Interviewer: A lone tryptophan lies among the leucines of this mostly helical site, on a DUF402 domain-containing protein from Actinomycetes.

The target sequence is: MGLEQPGCLHVSMDLYRWAYQLGPLVPGSLLLDCFELARDVRVLDMRASPYDLTELGLEPVAVETAAGRAEYVAAQRAFAHRAAPLRTALLDLVRVTLAAAGLPVLTAAGTGIDRPSATTV

The starting minibinder is: MSDTEELIAIAISLMYRIVAALYMYFEAAFDEDLDDDEREEIEEEGDEASSAAAEAREEFVREIRRRERRR

Co-folded model of the target and the binder:
Amino acid sequence: MGLEQPGCLHVSMDLYRWAYQLGPLVPGSLLLDCFELARDVRVLDMRASPYDLTELGLEPVAVETAAGRAEYVAAQRAFAHRAAPLRTALLDLVRVTLAAAGLPVLTAAGTGIDRPSATTV
Amino acid sequence: MSDTEELIAIAISLMYRIVAALYMYFEAAFDEDLDDDEREEIEEEGDEASSAAAEAREEFVREIRRRERRR
Repeated sequence: MGLEQPGCLHVSMDLYRWAYQLGPLVPGSLLLDCFELARDVRVLDMRASPYDLTELGLEPVAVETAAGRAEYVAAQRAFAHRAAPLRTALLDLVRVTLAAAGLPVLTAAGTGIDRPSATTV
Repeated sequence: MSDTEELIAIAISLMYRIVAALYMYFEAAFDEDLDDDEREEIEEEGDEASSAAAEAREEFVREIRRRERRR
């Protein structure tokens, strides 16, 4: 129920968000690297889920046992821990690039958890 | 090349290095075919790349501040 993996999921969300904002300013190969990594991290987060992933066509071997699930959760934590300073550095570089280009510098504070629901159009 | 274009180019170069280091850590964490020695070697490569990127980013930040003082 409360099986969130915020560090690993946040890396994926940041990569998607930053690649979208950087798009016209950076080479396409950098965008592709960011998108592919973000996708791979998201797939890993799904494989560590306690939910049955068989209906999604994902390989269930690692998530069918409590031990297998624990191993994926540990791997996610190890990745998130090592990724944390790199995530911070990347965010700083994104901010500098957007500011240098005269574009709005968005942070999670402006659009994060406080995003309004779709109650208006 | 303007100062703005130069700063963006440097930032892009550092972004490539950071993404490469993230890939190394991802591979080390999740490649099921690695043994312990292979995993440790890739983690060390990631640590080296991460440290190099951090040093380069600190130099970049100092250069930005130097340019701001010149206005």

What is the evidence for each substitution?

Designer: Structures and outcomes alike are computed, not measured, and each effect reflects a rating of the predicted interface. Every design is compared with the reference, the best one so far.

Interviewer: Is L14F a gain-of-affinity substitution?

Designer: No, it sharply reduces predicted affinity. Leu14, on the binder's first helix, rests against target Leu93. With phenylalanine, the binder cannot be reliably placed, perhaps because the rigid ring is too bulky.

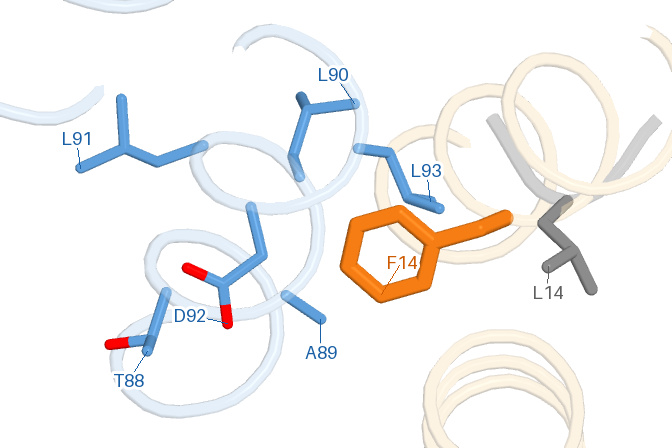
L14F overlaid on the reference pose near target Leu93, with the old side chain gray, the new one orange and target residues blue. In every panel, a dashed line is a polar contact in that particular model; the discussion ignores those that don't recur across predictions.

Interviewer: True or false: A21Y with D47P changes binding very little.

Designer: False; predicted binding deteriorates greatly. Binder Ala21 and Asp47 only graze target Leu86 and Arg82, respectively, yet the variant has no dependable pose. Tyrosine might crowd the interface, or proline might disrupt the second helix.

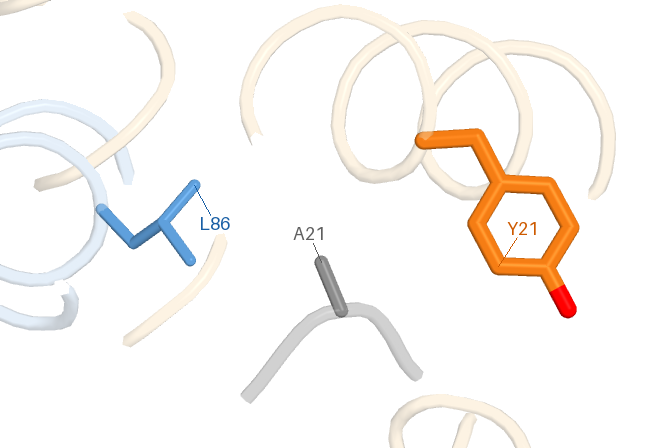
A21Y overlaid on the reference pose beside target Leu86.

Interviewer: Does R57K make this a better binder?

Designer: Yes, it is predicted to. On the second helix, lysine keeps arginine's salt bridge to target Asp92 and its packing against Ala89, and also reaches Leu93. Its slimmer tip may fit better beside that hydrophobic patch. This design becomes the reference.

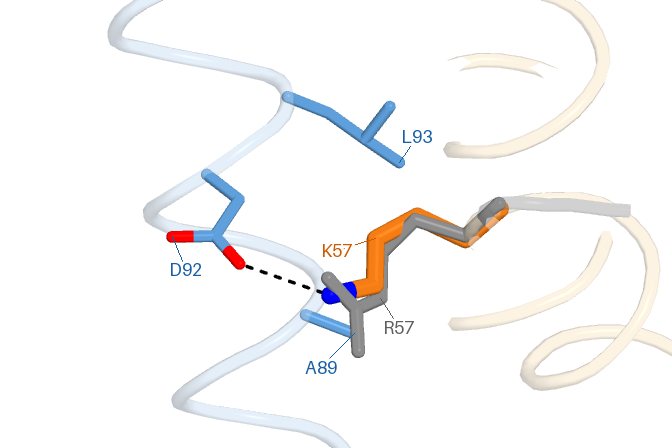
R57K with target Ala89, Asp92 and Leu93.

Interviewer: If the binder carried V19L, would binding get stronger?

Designer: No, modelled binding stays about the same. This first-helix position trades contact with target Asp33 for Leu30 and Cys34, apparently an even exchange. The reference keeps valine.

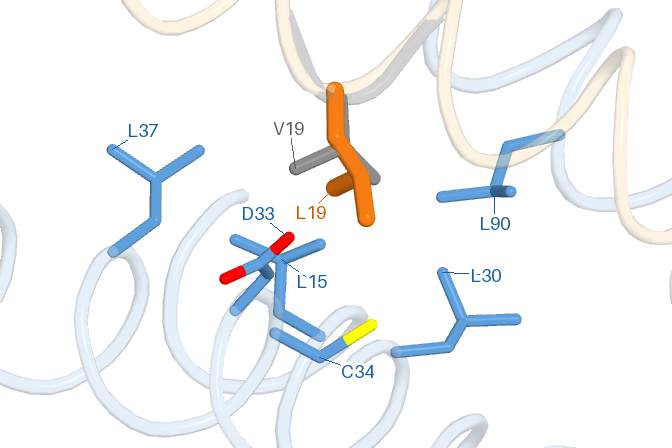
V19L with target Leu30, Asp33 and Cys34.

Interviewer: Would the K57E variant be preferred over the reference?

Designer: No, the reference is predicted to bind far better. Binder Lys57 pairs with target Asp92, whereas glutamate leaves no convincing complex. Since arginine and lysine both form that bridge, repulsion between like charges is a plausible cause.

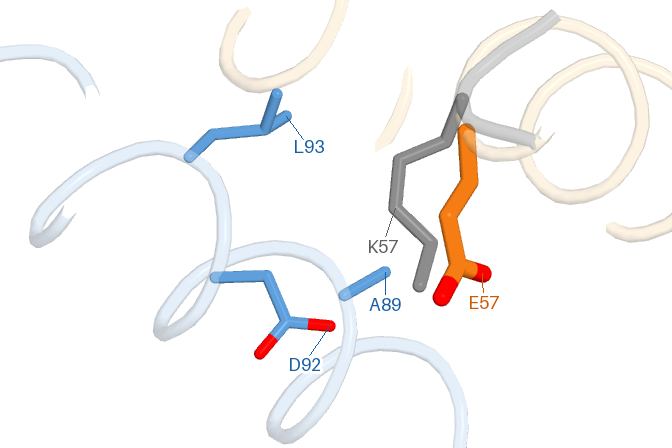
K57E overlaid on the reference pose near target Ala89, Asp92 and Leu93.

Interviewer: Is L14V a gain-of-affinity substitution?

Designer: No, it reduces computed affinity. Valine still meets target Leu93, but it is shorter and less comfortable in a helix. Together with the phenylalanine result, this suggests that leucine's size and shape matter here.

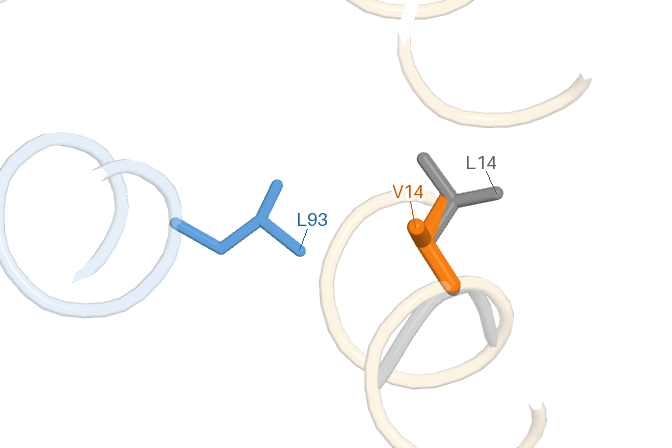
L14V beside target Leu93.

Interviewer: True or false: I12V changes binding very little.

Designer: True, as predicted. Either side chain on the first helix sits against target loop residues Val26 and Pro27, so the extra carbon seems dispensable in this pose. Isoleucine stays.

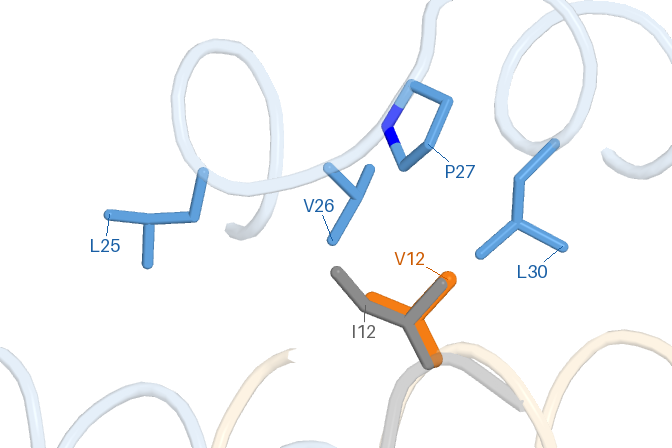
I12V with target Val26 and Pro27.

Interviewer: Do Y16L and A21R make this a better binder?

Designer: No, a worse one in the predictions. Binder Tyr16 lies against target Pro27 and Leu30, hydrogen bonding to Ser29 and the Leu30 backbone. Leucine lacks the hydroxyl and meets target Leu37 instead. Binder Arg21 only skims target Leu86, where alanine nestles in the current reference. New contacts form elsewhere along the first helix, and neither substitution can be blamed alone.

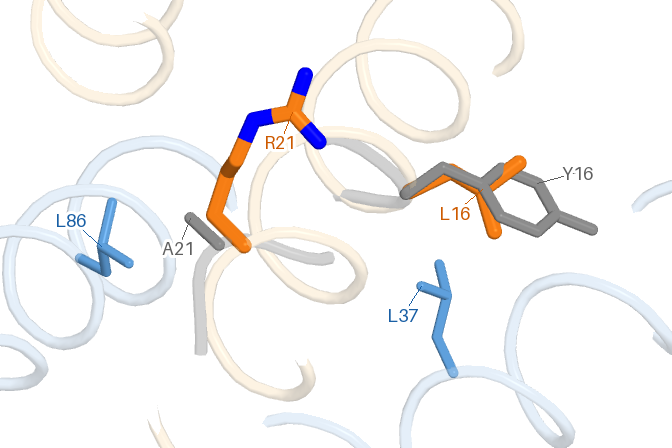
Y16L and A21R near target Leu37 and Leu86, with the old binder overlaid on the new pose.

Interviewer: If the binder carried M15Y and S50I, would binding get stronger?

Designer: No, it is expected to weaken greatly. Binder Met15, on the first helix, fits among target Leu22, Leu30, Leu90, Leu93 and Val94. Tyrosine gives up the first two, reaches target Trp18, and hydrogen bonds to Thr97 and the Leu93 backbone. Binder Ile50 engages target Leu86 more than serine does, binder Asp47 gains a salt bridge to target Arg82, and binder Ile18 loses target Ala89. Flexible methionine may fill the hollow better, but the two substitutions aren't separated.

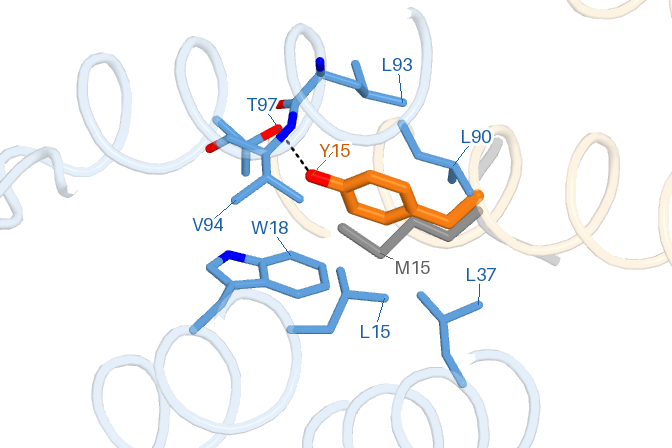
M15Y near target Trp18, Leu93 and Thr97, with the old binder overlaid on the new pose.

Interviewer: Would the E43Y variant be preferred for engaging the target?

Designer: No; neither it nor the reference is predicted to bind better. Tyrosine on the second helix still leans on target Arg82 but loses the salt bridge. Binder Asp47 takes over that pairing, which may compensate. Glutamate is retained.

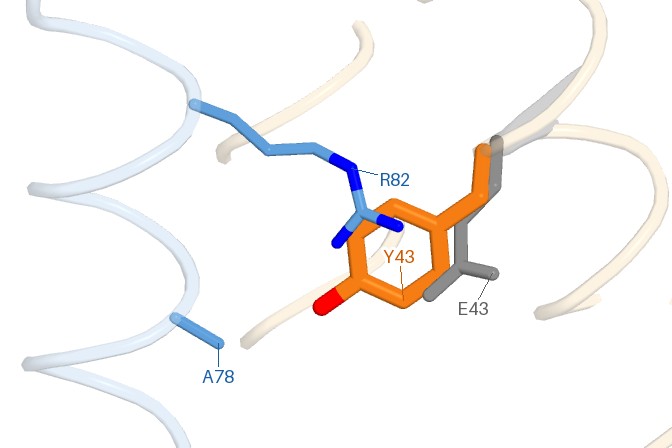
E43Y with target Ala78 and Arg82.

Interviewer: Are L22N and S50D a gain-of-affinity pair?

Designer: No, predicted affinity falls steeply. Binder Leu22 covers target Ala83 and Leu86, while binder Ser50 just brushes the latter. The variant finds no reliable placement, possibly because an amide and a charge are costly to bury against this nonpolar surface. Either could be responsible.

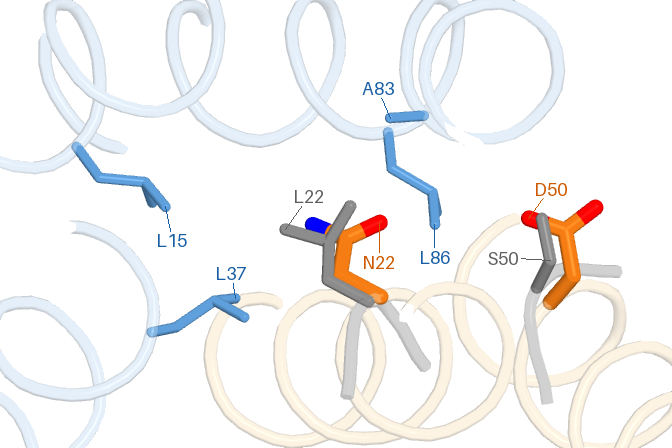
L22N and S50D overlaid on the reference pose near target Ala83 and Leu86.

Interviewer: True or false: A11W changes binding very little.

Designer: False; computed binding deteriorates severely. Binder Ala11, on the first helix, lightly touches target Leu93 and Thr97. Tryptophan presses against that leucine, but binder Ile8 loses target Thr97 and binder Met15 loses target Val94. The large ring may wedge the surfaces apart.

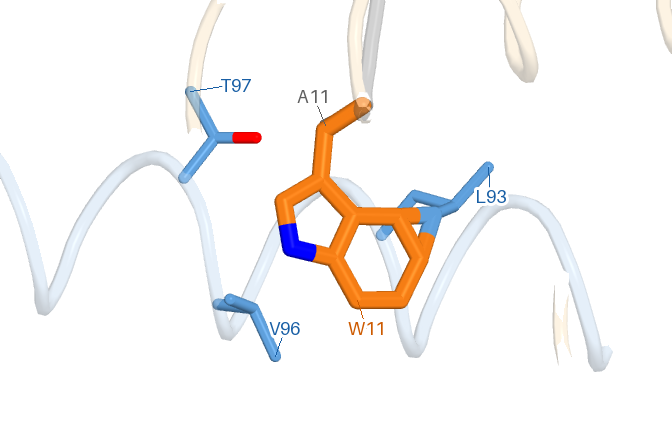
A11W with target Leu93, Val96 and Thr97.

Interviewer: Does Y23T make this a better binder?

Designer: No, it is modelled as a worse one. Binder Tyr23 lies against target Leu37, which threonine hardly reaches. The shorter side chain probably leaves that hydrophobic surface less covered.

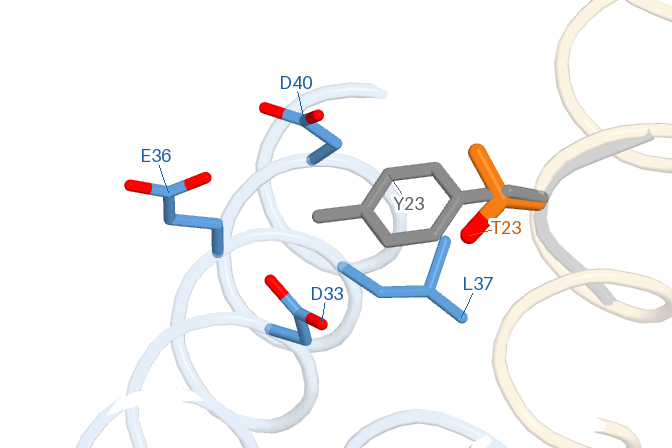
Y23T with target Asp33, Glu36, Leu37 and Asp40.

Interviewer: With L14D and E32R, would binding get stronger?

Designer: No, predicted binding weakens drastically, with no trustworthy pose. Binder Leu14 contacts target Leu93, while Glu32, in the binder's loop, has no consistent partner. Placing a charge against that leucine is the likelier problem, though the pair cannot establish it.

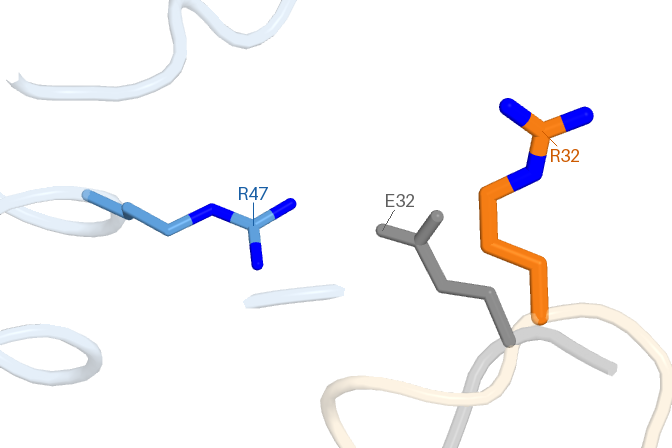
E32R overlaid on the reference pose near target Arg47.

Interviewer: Would a design with I8K and Y25F be preferred?

Designer: No, the reference is expected to bind much better. Binder Ile8 meets target Thr97 and Ala100, and binder Tyr25 meets target Phe79, Arg82 and Leu86. One substitution adds charge to a packing position and the other removes a hydroxyl. The resulting pose is too uncertain to show which matters.

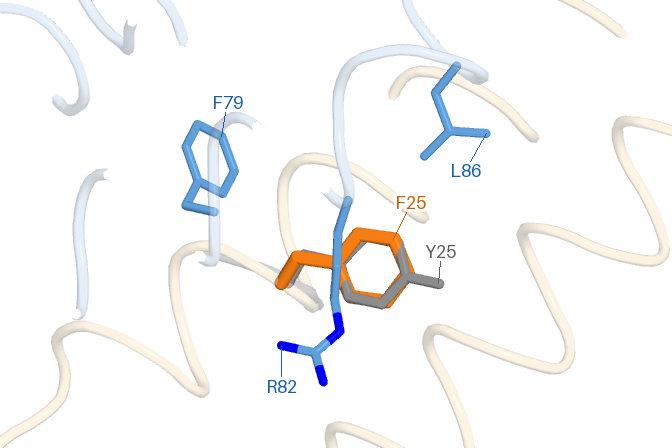
Y25F overlaid on the reference pose near target Phe79, Arg82 and Leu86.

Interviewer: Is M15D a gain-of-affinity substitution?

Designer: No, it greatly reduces predicted affinity. Methionine occupies the target's leucine-rich hollow, and with aspartate no credible complex emerges. A short, charged side chain would probably leave a gap and shed its water without gaining a partner.

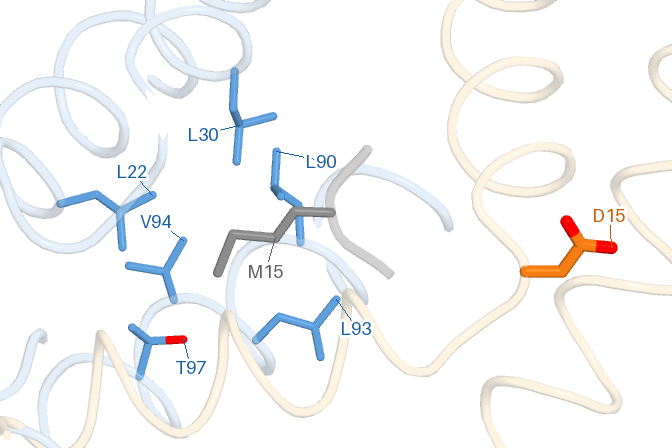
M15D overlaid on the reference pose among target Leu22, Leu30, Leu90, Leu93 and Val94.

Interviewer: True or false: F26S with V61L changes binding very little.

Designer: False; predicted binding improves, and both are carried forward. On the first helix, Phe26 spans target Leu37, Asp40, Val41, Leu44 and Phe79, whereas serine keeps only Phe79. On the second, Leu61 reaches target Val96, where valine has no regular contact. Binder Ala29 gains target Phe79, while binder Ile8 and Lys57 lose target Thr97 and Leu93, respectively. Removing the ring may let the binder resettle, or the longer leucine may anchor it, but neither is tested alone.

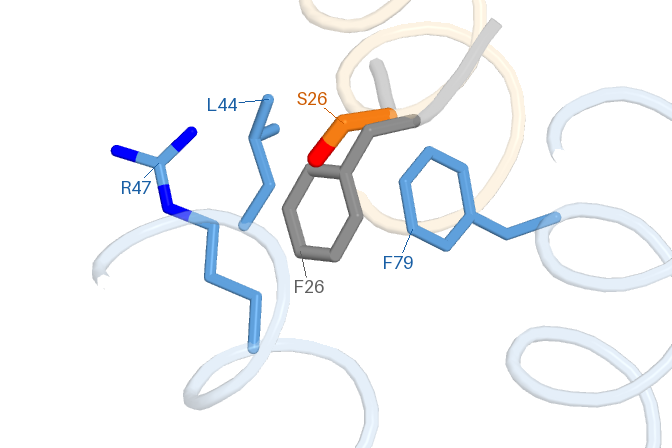
F26S near target Leu44, Arg47 and Phe79, with the old binder overlaid on the new pose.

Interviewer: Which design is best overall?

Designer: The one carrying R57K, F26S and V61L, which has a confidently modelled interface and is predicted to bind far better than the start.

Its sequence is: MSDTEELIAIAISLMYRIVAALYMYSEAAFDEDLDDDEREEIEEEGDEASSAAAEAKEEFLREIRRRERRR

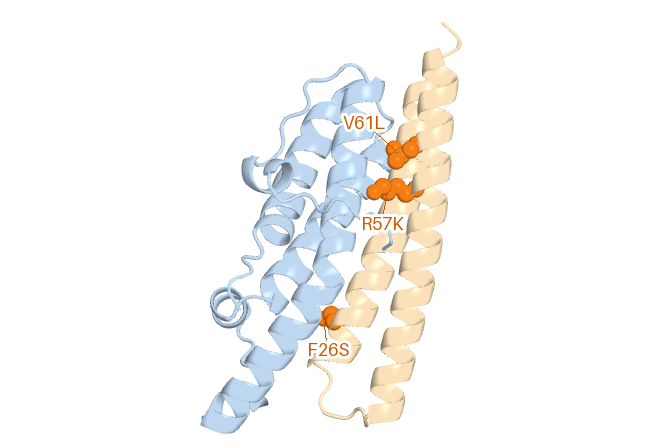
The final complex, with the target pale blue, the binder pale orange and side chains that differ from the start as orange spheres.

Interviewer: What does this target want from a binder?

Designer: The predictions favor a well-fitted hydrophobic face on the first helix: leucine at 14 against target Leu93, flexible methionine at 15, and Ile18 and Leu22 around target Leu86. In the final pose, binder Met15 also reaches target Trp18. The binder's tyrosines combine packing with hydrogen bonds, Tyr16 now to target Asp33 and Glu36, and Tyr23 to target Asp40. Binder Tyr25 and Phe30 cover target Phe79.

On the second helix, they favor a positive side chain at 57, preferably lysine, facing target Asp92. Leucine at 61 is favored together with a small serine at 26, and binder positions 12, 19 and 43 tolerate the alternatives tried.

They argue against large rings at 11 or 14, shorter side chains at 14 or 23, and negative charge at 15 or 57. Polar replacements at 14 or 22 and proline within a helix also look risky, though that evidence comes only from paired substitutions.